# Nanobody mutations against a Planctomycetaceae sulfurtransferase

Target, a sulfurtransferase from a Planctomycetaceae bacterium: MTKWKRLTSTAGIAVLVLLGSGCGQNRFQQEVETEKVAVKLARHMAEGEYEVISTAELKVLLEKKPEMVLVDAMPYEASFRKQHISGAVQFLFPKGTMETWDSGETAGKSEEEYEALLGEDKDKLVVVYCGFTACGRSHNAALWARRKGYKNVKRYPGGIYAWKGMGLPTVAAE

Starting nanobody, numbered sequentially: EVQLVESGGGLVQAGGSLRLSCVASGIDNEDGAFAWYRQPPGNERDWVATIFGWFEDYADSVKGRFTVSRDNAKNTLYLQMNSLEPEDTATYYCWDEEDDIWGQGTLVTVSS

Co-folded model of the target and the binder:
Amino acid sequence: MTKWKRLTSTAGIAVLVLLGSGCGQNRFQQEVETEKVAVKLARHMAEGEYEVISTAELKVLLEKKPEMVLVDAMPYEASFRKQHISGAVQFLFPKGTMETWDSGETAGKSEEEYEALLGEDKDKLVVVYCGFTACGRSHNAALWARRKGYKNVKRYPGGIYAWKGMGLPTVAAE
Amino acid sequence: EVQLVESGGGLVQAGGSLRLSCVASGIDNEDGAFAWYRQPPGNERDWVATIFGWFEDYADSVKGRFTVSRDNAKNTLYLQMNSLEPEDTATYYCWDEEDDIWGQGTLVTVSS
Repeated sequence: MTKWKRLTSTAGIAVLVLLGSGCGQNRFQQEVETEKVAVKLARHMAEGEYEVISTAELKVLLEKKPEMVLVDAMPYEASFRKQHISGAVQFLFPKGTMETWDSGETAGKSEEEYEALLGEDKDKLVVVYCGFTACGRSHNAALWARRKGYKNVKRYPGGIYAWKGMGLPTVAAE
Repeated sequence: EVQLVESGGGLVQAGGSLRLSCVASGIDNEDGAFAWYRQPPGNERDWVATIFGWFEDYADSVKGRFTVSRDNAKNTLYLQMNSLEPEDTATYYCWDEEDDIWGQGTLVTVSS
């Protein structure tokens, strides 16, 4: 029975992530792994000066259809083309923190191209996500949106995995 | 250019152990989503284990015997295989889910 690993992607990752699961197996060791993710996220939020949003909050927000830009920070061919949250636009960011812009890590795209994607209204809501909570691609997307002067930036840390984990639909690009 | 290279396969007696390595180059694999698959002779690839962030999961057939891990400083993923059985004989592949890139594989043969 493929119980909770039933969030399996077609690519064969059978994942349902319960917070605290990871190396070690017992609840005390699992708590260490949960702490690592929580501390990393908290430090990223402090560094990037952005807010975070849960899956449930994003679902409600999207149903209201506000003026916003939703950015998927995953690779185009390996991820975005196959699945993304409806309405998202794609812009690749690396997993590790990008302290200075490196177009080699953004599929050859510049800071100005990212700014153009986000639009001229610096007060518009910007929501960014990538694959899952430990993945740093969306930290970079949020960090650089803030650096370019966008004032209302939220990172959705749960990403595609948590979205699918709540049974919410994705779409493919074409 | 992104590349995954597996190593550490070989011939081992039933009940023995091996550690496979998967070295990533051209990509930072820190906390990324990776998996191990295996292809037994004449069969399709079967999922073995997954690691993403702090999460690990295993196929029922290898639970308790295999452990996946990573060393971010070396851009290397590991598969520790203990209590090997003849049924574990296969070519083992690592897969980068986020970039959809496969390694070339390393052969593990478990003799009776």

All structures and binding outcomes here came from computational prediction, not measurement.

## Aspartate 31 to glutamate

Mutating the nanobody's aspartate 31 to glutamate lowered predicted affinity. Asp31, in CDR1, had formed a salt bridge with target Lys40. The candidate kept the charge but could not be placed reliably, suggesting that side-chain length mattered too.

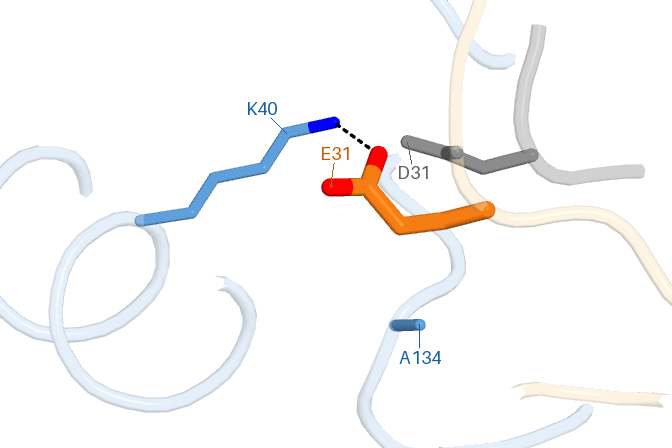
Aspartate 31 to glutamate near Lys40 and Ala134, with the old side chain gray, the new one orange and target residues blue. These views use one predicted model apiece and draw its polar contacts as dashes; the text goes by what most predictions agree on, which may be fewer bonds.

## Aspartate 99 to alanine

Changing aspartate 99 to alanine was predicted to be deleterious. This CDR3 residue had only grazed target Pro75, Ala78 and Arg137, yet the candidate's pose was uncertain. Perhaps a negative charge near the arginine helped even without close pairing.

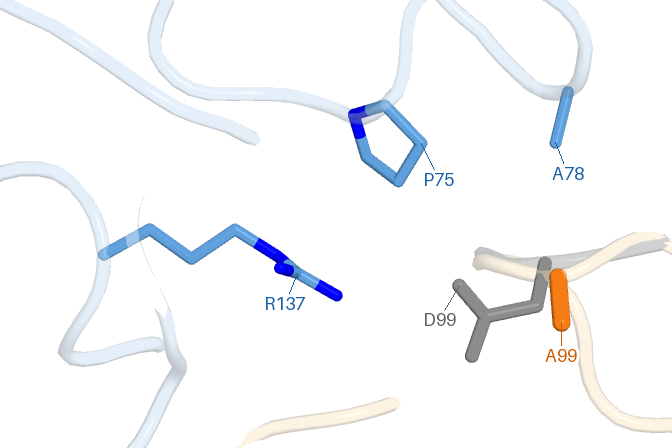
Aspartate 99 to alanine, overlaid on the parent pose beside target Pro75, Ala78 and Arg137.

## Isoleucine 27 to valine and aspartate 31 to asparagine

Predicted affinity fell with isoleucine 27 to valine plus aspartate 31 to asparagine. Ile27 had merely brushed target Lys95, whereas neutral asparagine could not reproduce Asp31's salt bridge to target Lys40. That plausibly explained the unsettled pose, although neither mutation was tested alone.

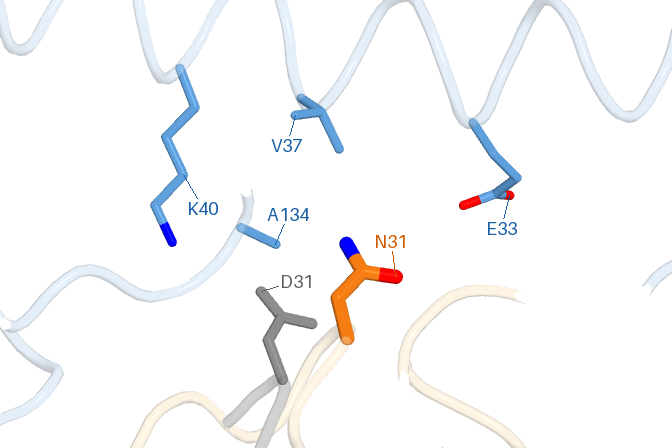
Aspartate 31 to asparagine near target Glu33, Val37, Lys40 and Ala134.

## Isoleucine 27 to aspartate and phenylalanine 52 to histidine

Predicted affinity rose with isoleucine 27 to aspartate plus phenylalanine 52 to histidine. The nanobody shifted, and Asp27 made no consistent target contact. In CDR2, His52 lay against target Phe132 and Tyr161, as phenylalanine had. These contacts did not reveal which mutation helped, and both entered the parent sequence.

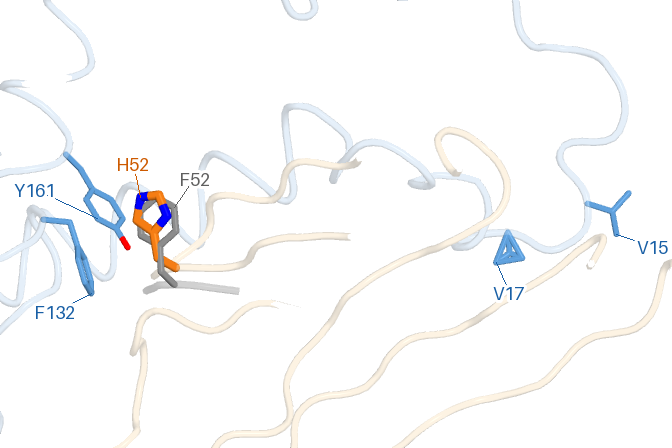
Phenylalanine 52 to histidine with target Val15, Val17, Phe132 and Tyr161.

## Tryptophan 54 to proline

The predicted effect of tryptophan 54 to proline was positive. Proline retained tryptophan's contacts with target Glu33 and Val37, while the pose adjusted and the nanobody's Phe55 came against Val37 too. The smaller, more rigid residue may have let CDR2 settle against this helix. Pro54 was carried forward.

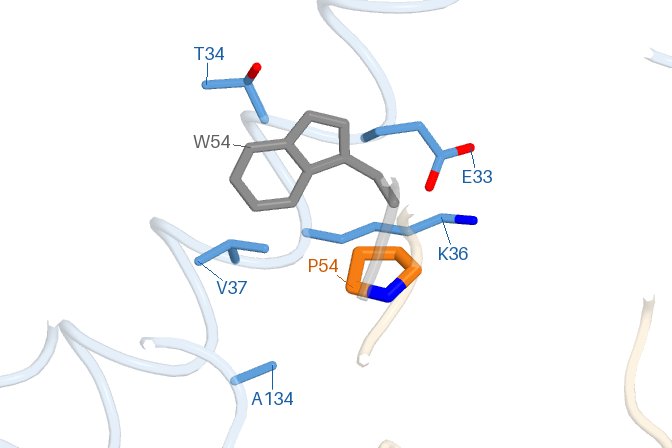
Tryptophan 54 to proline beside target Glu33, Thr34, Lys36 and Val37.

## Glutamate 98 to valine

Mutating glutamate 98 to valine sharply decreased predicted affinity. Glu98 had rested against target Met74, Lys95 and Phe132 and formed salt bridges with Lys95 and Arg137. Short, uncharged valine could not pair with either basic residue, probably explaining why no dependable pose emerged.

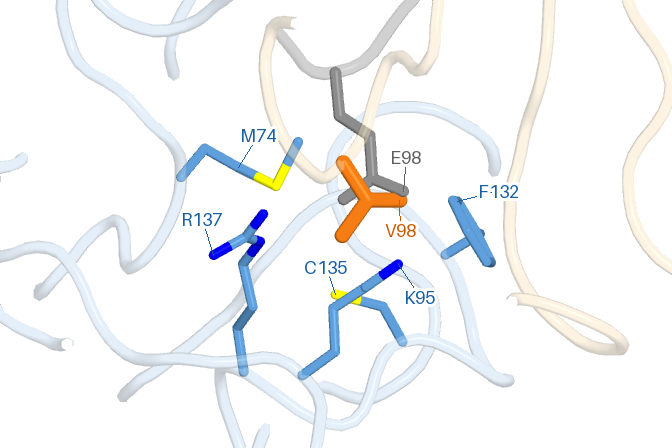
Glutamate 98 to valine among target Met74, Lys95, Phe132 and Arg137.

## Aspartate 96 to threonine and aspartate 100 to glutamate

Together, aspartate 96 to threonine and aspartate 100 to glutamate were predicted to be strongly deleterious. Asp96 had lightly touched target Lys95, while Asp100 had contacted target Ala78 and paired with Lys82. The candidate lacked a reliable pose, which could have reflected the lost charge, the longer acid or both.

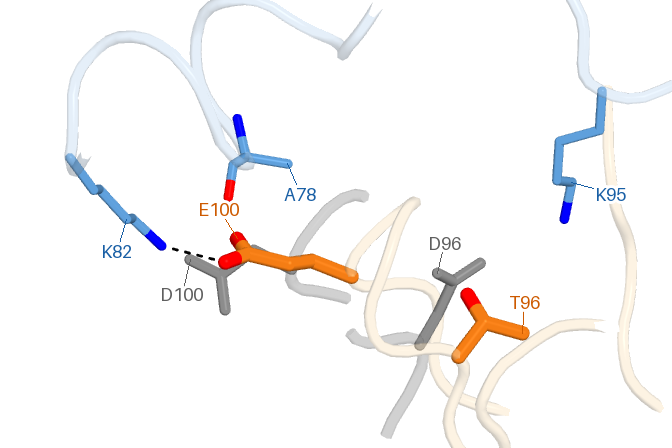
Aspartate 96 to threonine and aspartate 100 to glutamate near target Ala78, Lys82 and Lys95.

## Phenylalanine 55 to valine and glutamate 98 to aspartate

Predicted affinity was lower for phenylalanine 55 to valine combined with glutamate 98 to aspartate. Val55 lost steady contact with target Val37. Asp98 kept the salt bridge to target Lys95 but no longer reached Arg137, Met74 or Phe132. Either shortening could have been costly, despite a shifted pose that brought the nanobody's Asp31 against target Ala134.

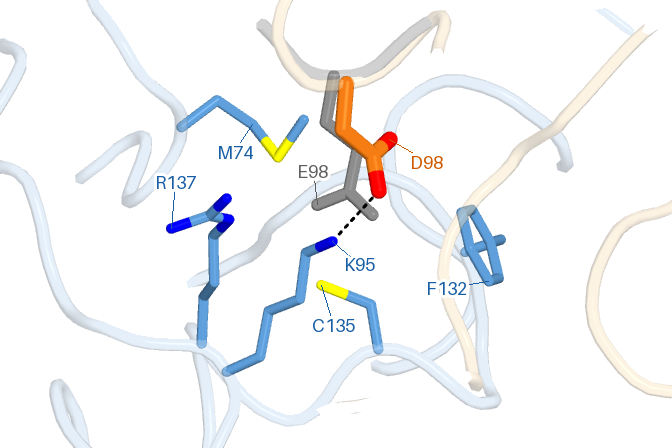
Glutamate 98 to aspartate among target Met74, Lys95, Phe132 and Arg137.

## Proline 54 to leucine and phenylalanine 55 to isoleucine

Proline 54 to leucine with phenylalanine 55 to isoleucine had a negative predicted effect. As the nanobody moved, Leu54 touched target Glu33 and Thr34, Ile55 had no stable partner, and Asp31 again met target Ala134. Both mutated positions had let go of target Val37, so hydrophobicity alone seemed insufficient.

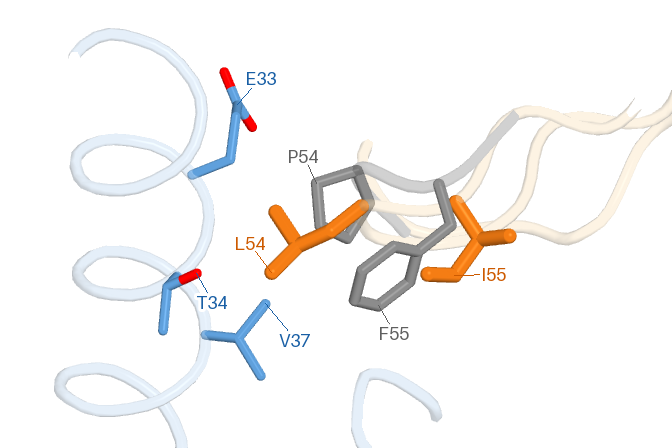
Proline 54 to leucine and phenylalanine 55 to isoleucine near target Glu33, Thr34 and Val37, with the parent overlaid on the new pose.

## Aspartate 99 to glycine

With aspartate 99 to glycine, predicted affinity decreased. In this parent sequence Asp99 formed a salt bridge with target Arg137, whereas glycine only skimmed target Ala78. The pose changed, and the nanobody's Asp28 settled against target Lys95, hydrogen bonding to its backbone, apparently without making up for the missing charge.

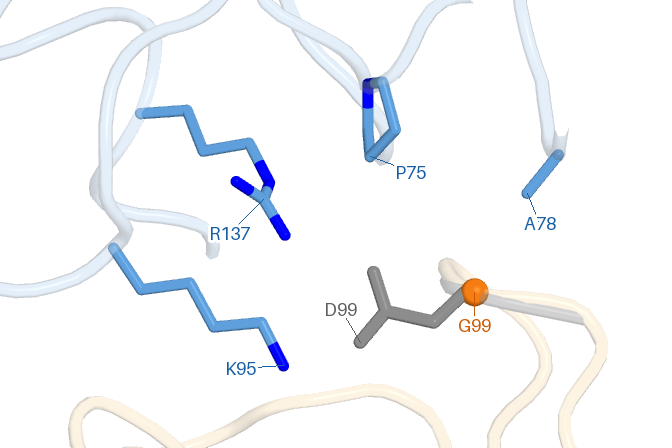
Aspartate 99 to glycine near target Pro75, Ala78, Lys95 and Arg137.

## Aspartate 28 to arginine and aspartate 96 to threonine

Predicted affinity fell steeply for aspartate 28 to arginine plus aspartate 96 to threonine. Both aspartates had sat at the fringe of target Lys95, with Asp28 also near target Gly96. Removing two acids and adding a positive charge there may have prevented a well-defined pose. Threonine 96 had now appeared in two poor candidates, though never alone.

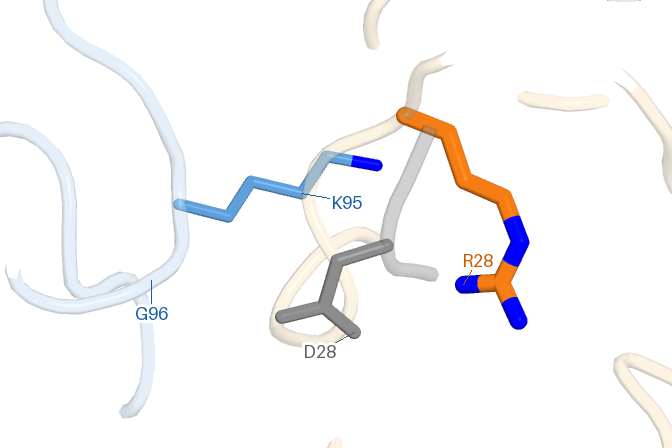
Aspartate 28 to arginine, superimposed on the parent pose beside target Lys95 and Gly96.

## Alanine 33 to methionine and histidine 52 to asparagine

Combining alanine 33 to methionine with histidine 52 to asparagine gave much lower predicted affinity. Both original residues had leaned on target Phe132, and His52 also on target Tyr161. The candidate's placement was uncertain: methionine may have crowded the site, or asparagine may have been a poor substitute for a ring.

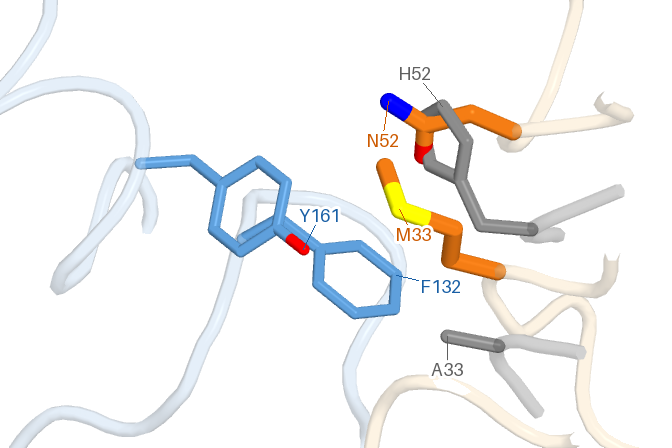
Alanine 33 to methionine and histidine 52 to asparagine beside target Phe132 and Tyr161.

## Histidine 52 to tyrosine

Histidine 52 to tyrosine was predicted to be beneficial. Tyrosine kept the contacts with target Phe132 and Tyr161, and its larger ring may have covered them better while retaining a polar edge. The pose shifted, and the nanobody's Glu98 lost its salt bridge to target Lys95, suggesting that this pairing was dispensable. Tyr52 joined the parent sequence.

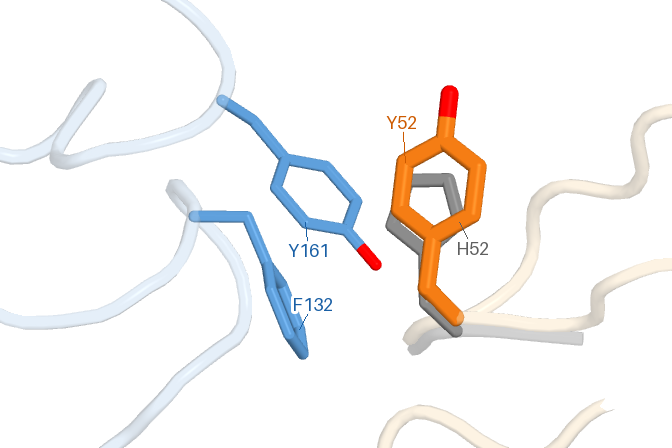
Histidine 52 to tyrosine against target Phe132 and Tyr161.

## Glycine 32 to serine

Glycine 32 to serine was predicted to be roughly neutral. Glycine had made glancing contact with target Lys95 and Phe132. Serine lay against Lys95 and hydrogen bonded to it, and the nanobody's Glu98 regained its salt bridge there. The extra contacts brought no clear gain, and Gly32 stayed.

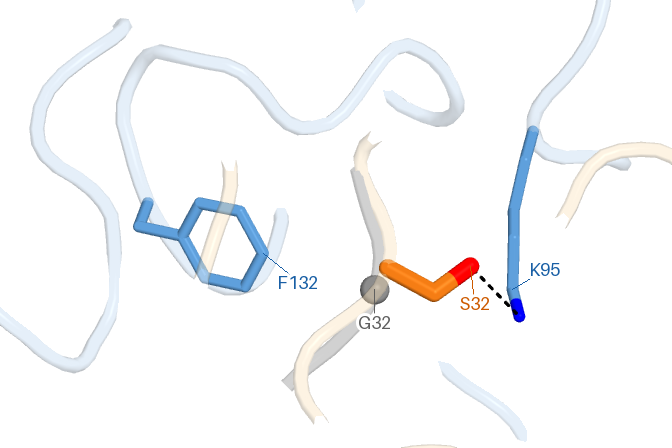
Glycine 32 to serine near target Lys95 and Phe132.

## Glutamate 98 to valine alongside Tyr52

In the Tyr52 parent sequence, glutamate 98 to valine again lowered predicted affinity greatly and left no trustworthy pose. Glu98 had still touched target Met74, Lys95 and Phe132, but its salt bridge was to Arg137 alone, hinting that the arginine was its more important charged partner.

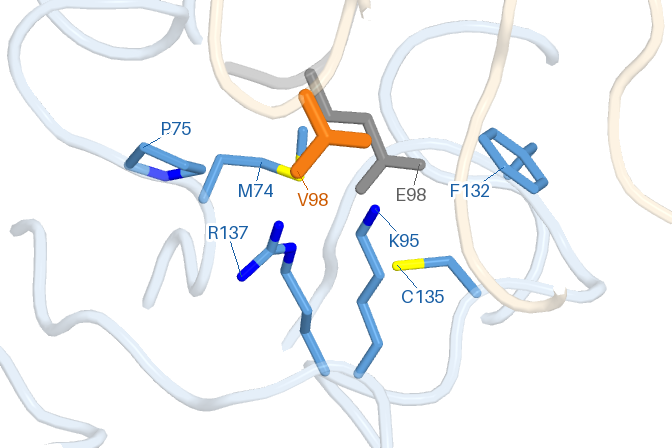
Glutamate 98 to valine, overlaid on the parent pose among target Met74, Lys95, Phe132 and Arg137.

## Isoleucine 27 to aspartate, phenylalanine 52 to tyrosine and tryptophan 54 to proline

The best design carried these three mutations. Its predicted affinity was far higher than the starting nanobody's, although its interface was modelled with only moderate confidence.

Final sequence: EVQLVESGGGLVQAGGSLRLSCVASGDDNEDGAFAWYRQPPGNERDWVATIYGPFEDYADSVKGRFTVSRDNAKNTLYLQMNSLEPEDTATYYCWDEEDDIWGQGTLVTVSS

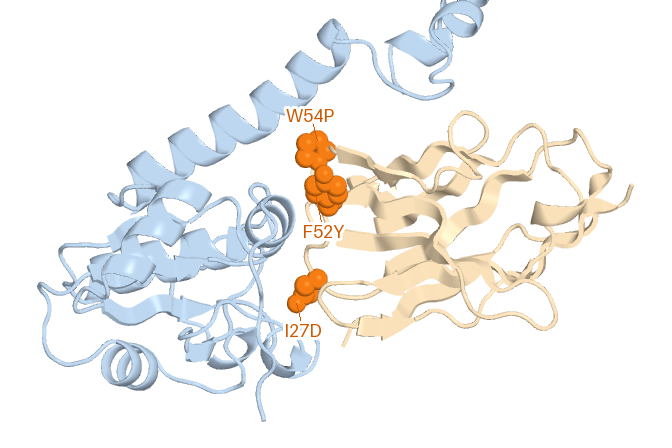
The final complex, with the target pale blue, the nanobody pale orange and the mutated side chains as orange spheres.

The predictions favored acids facing the target's basic residues: nanobody Asp31 at Lys40, Glu98 and Asp99 at Arg137 and, less certainly, Asp100 at Lys82. They also favored an aromatic residue at nanobody position 52, with tyrosine the best tried, against target Phe132 and Tyr161. Beside it, the nanobody's small Ala33 touched Phe132, and its Glu97, never varied, hydrogen bonded to Tyr161. Against the target helix bearing Glu33 and Val37, compact Pro54 with aromatic Phe55 fared best.

The predictions argued against neutralizing the interface acids, especially Glu98, or lengthening Asp31. Paired mutations also counted, more tentatively, against resizing Glu98 or Asp100, removing acids near target Lys95, enlarging Ala33 and giving up the ring at position 52 or 55.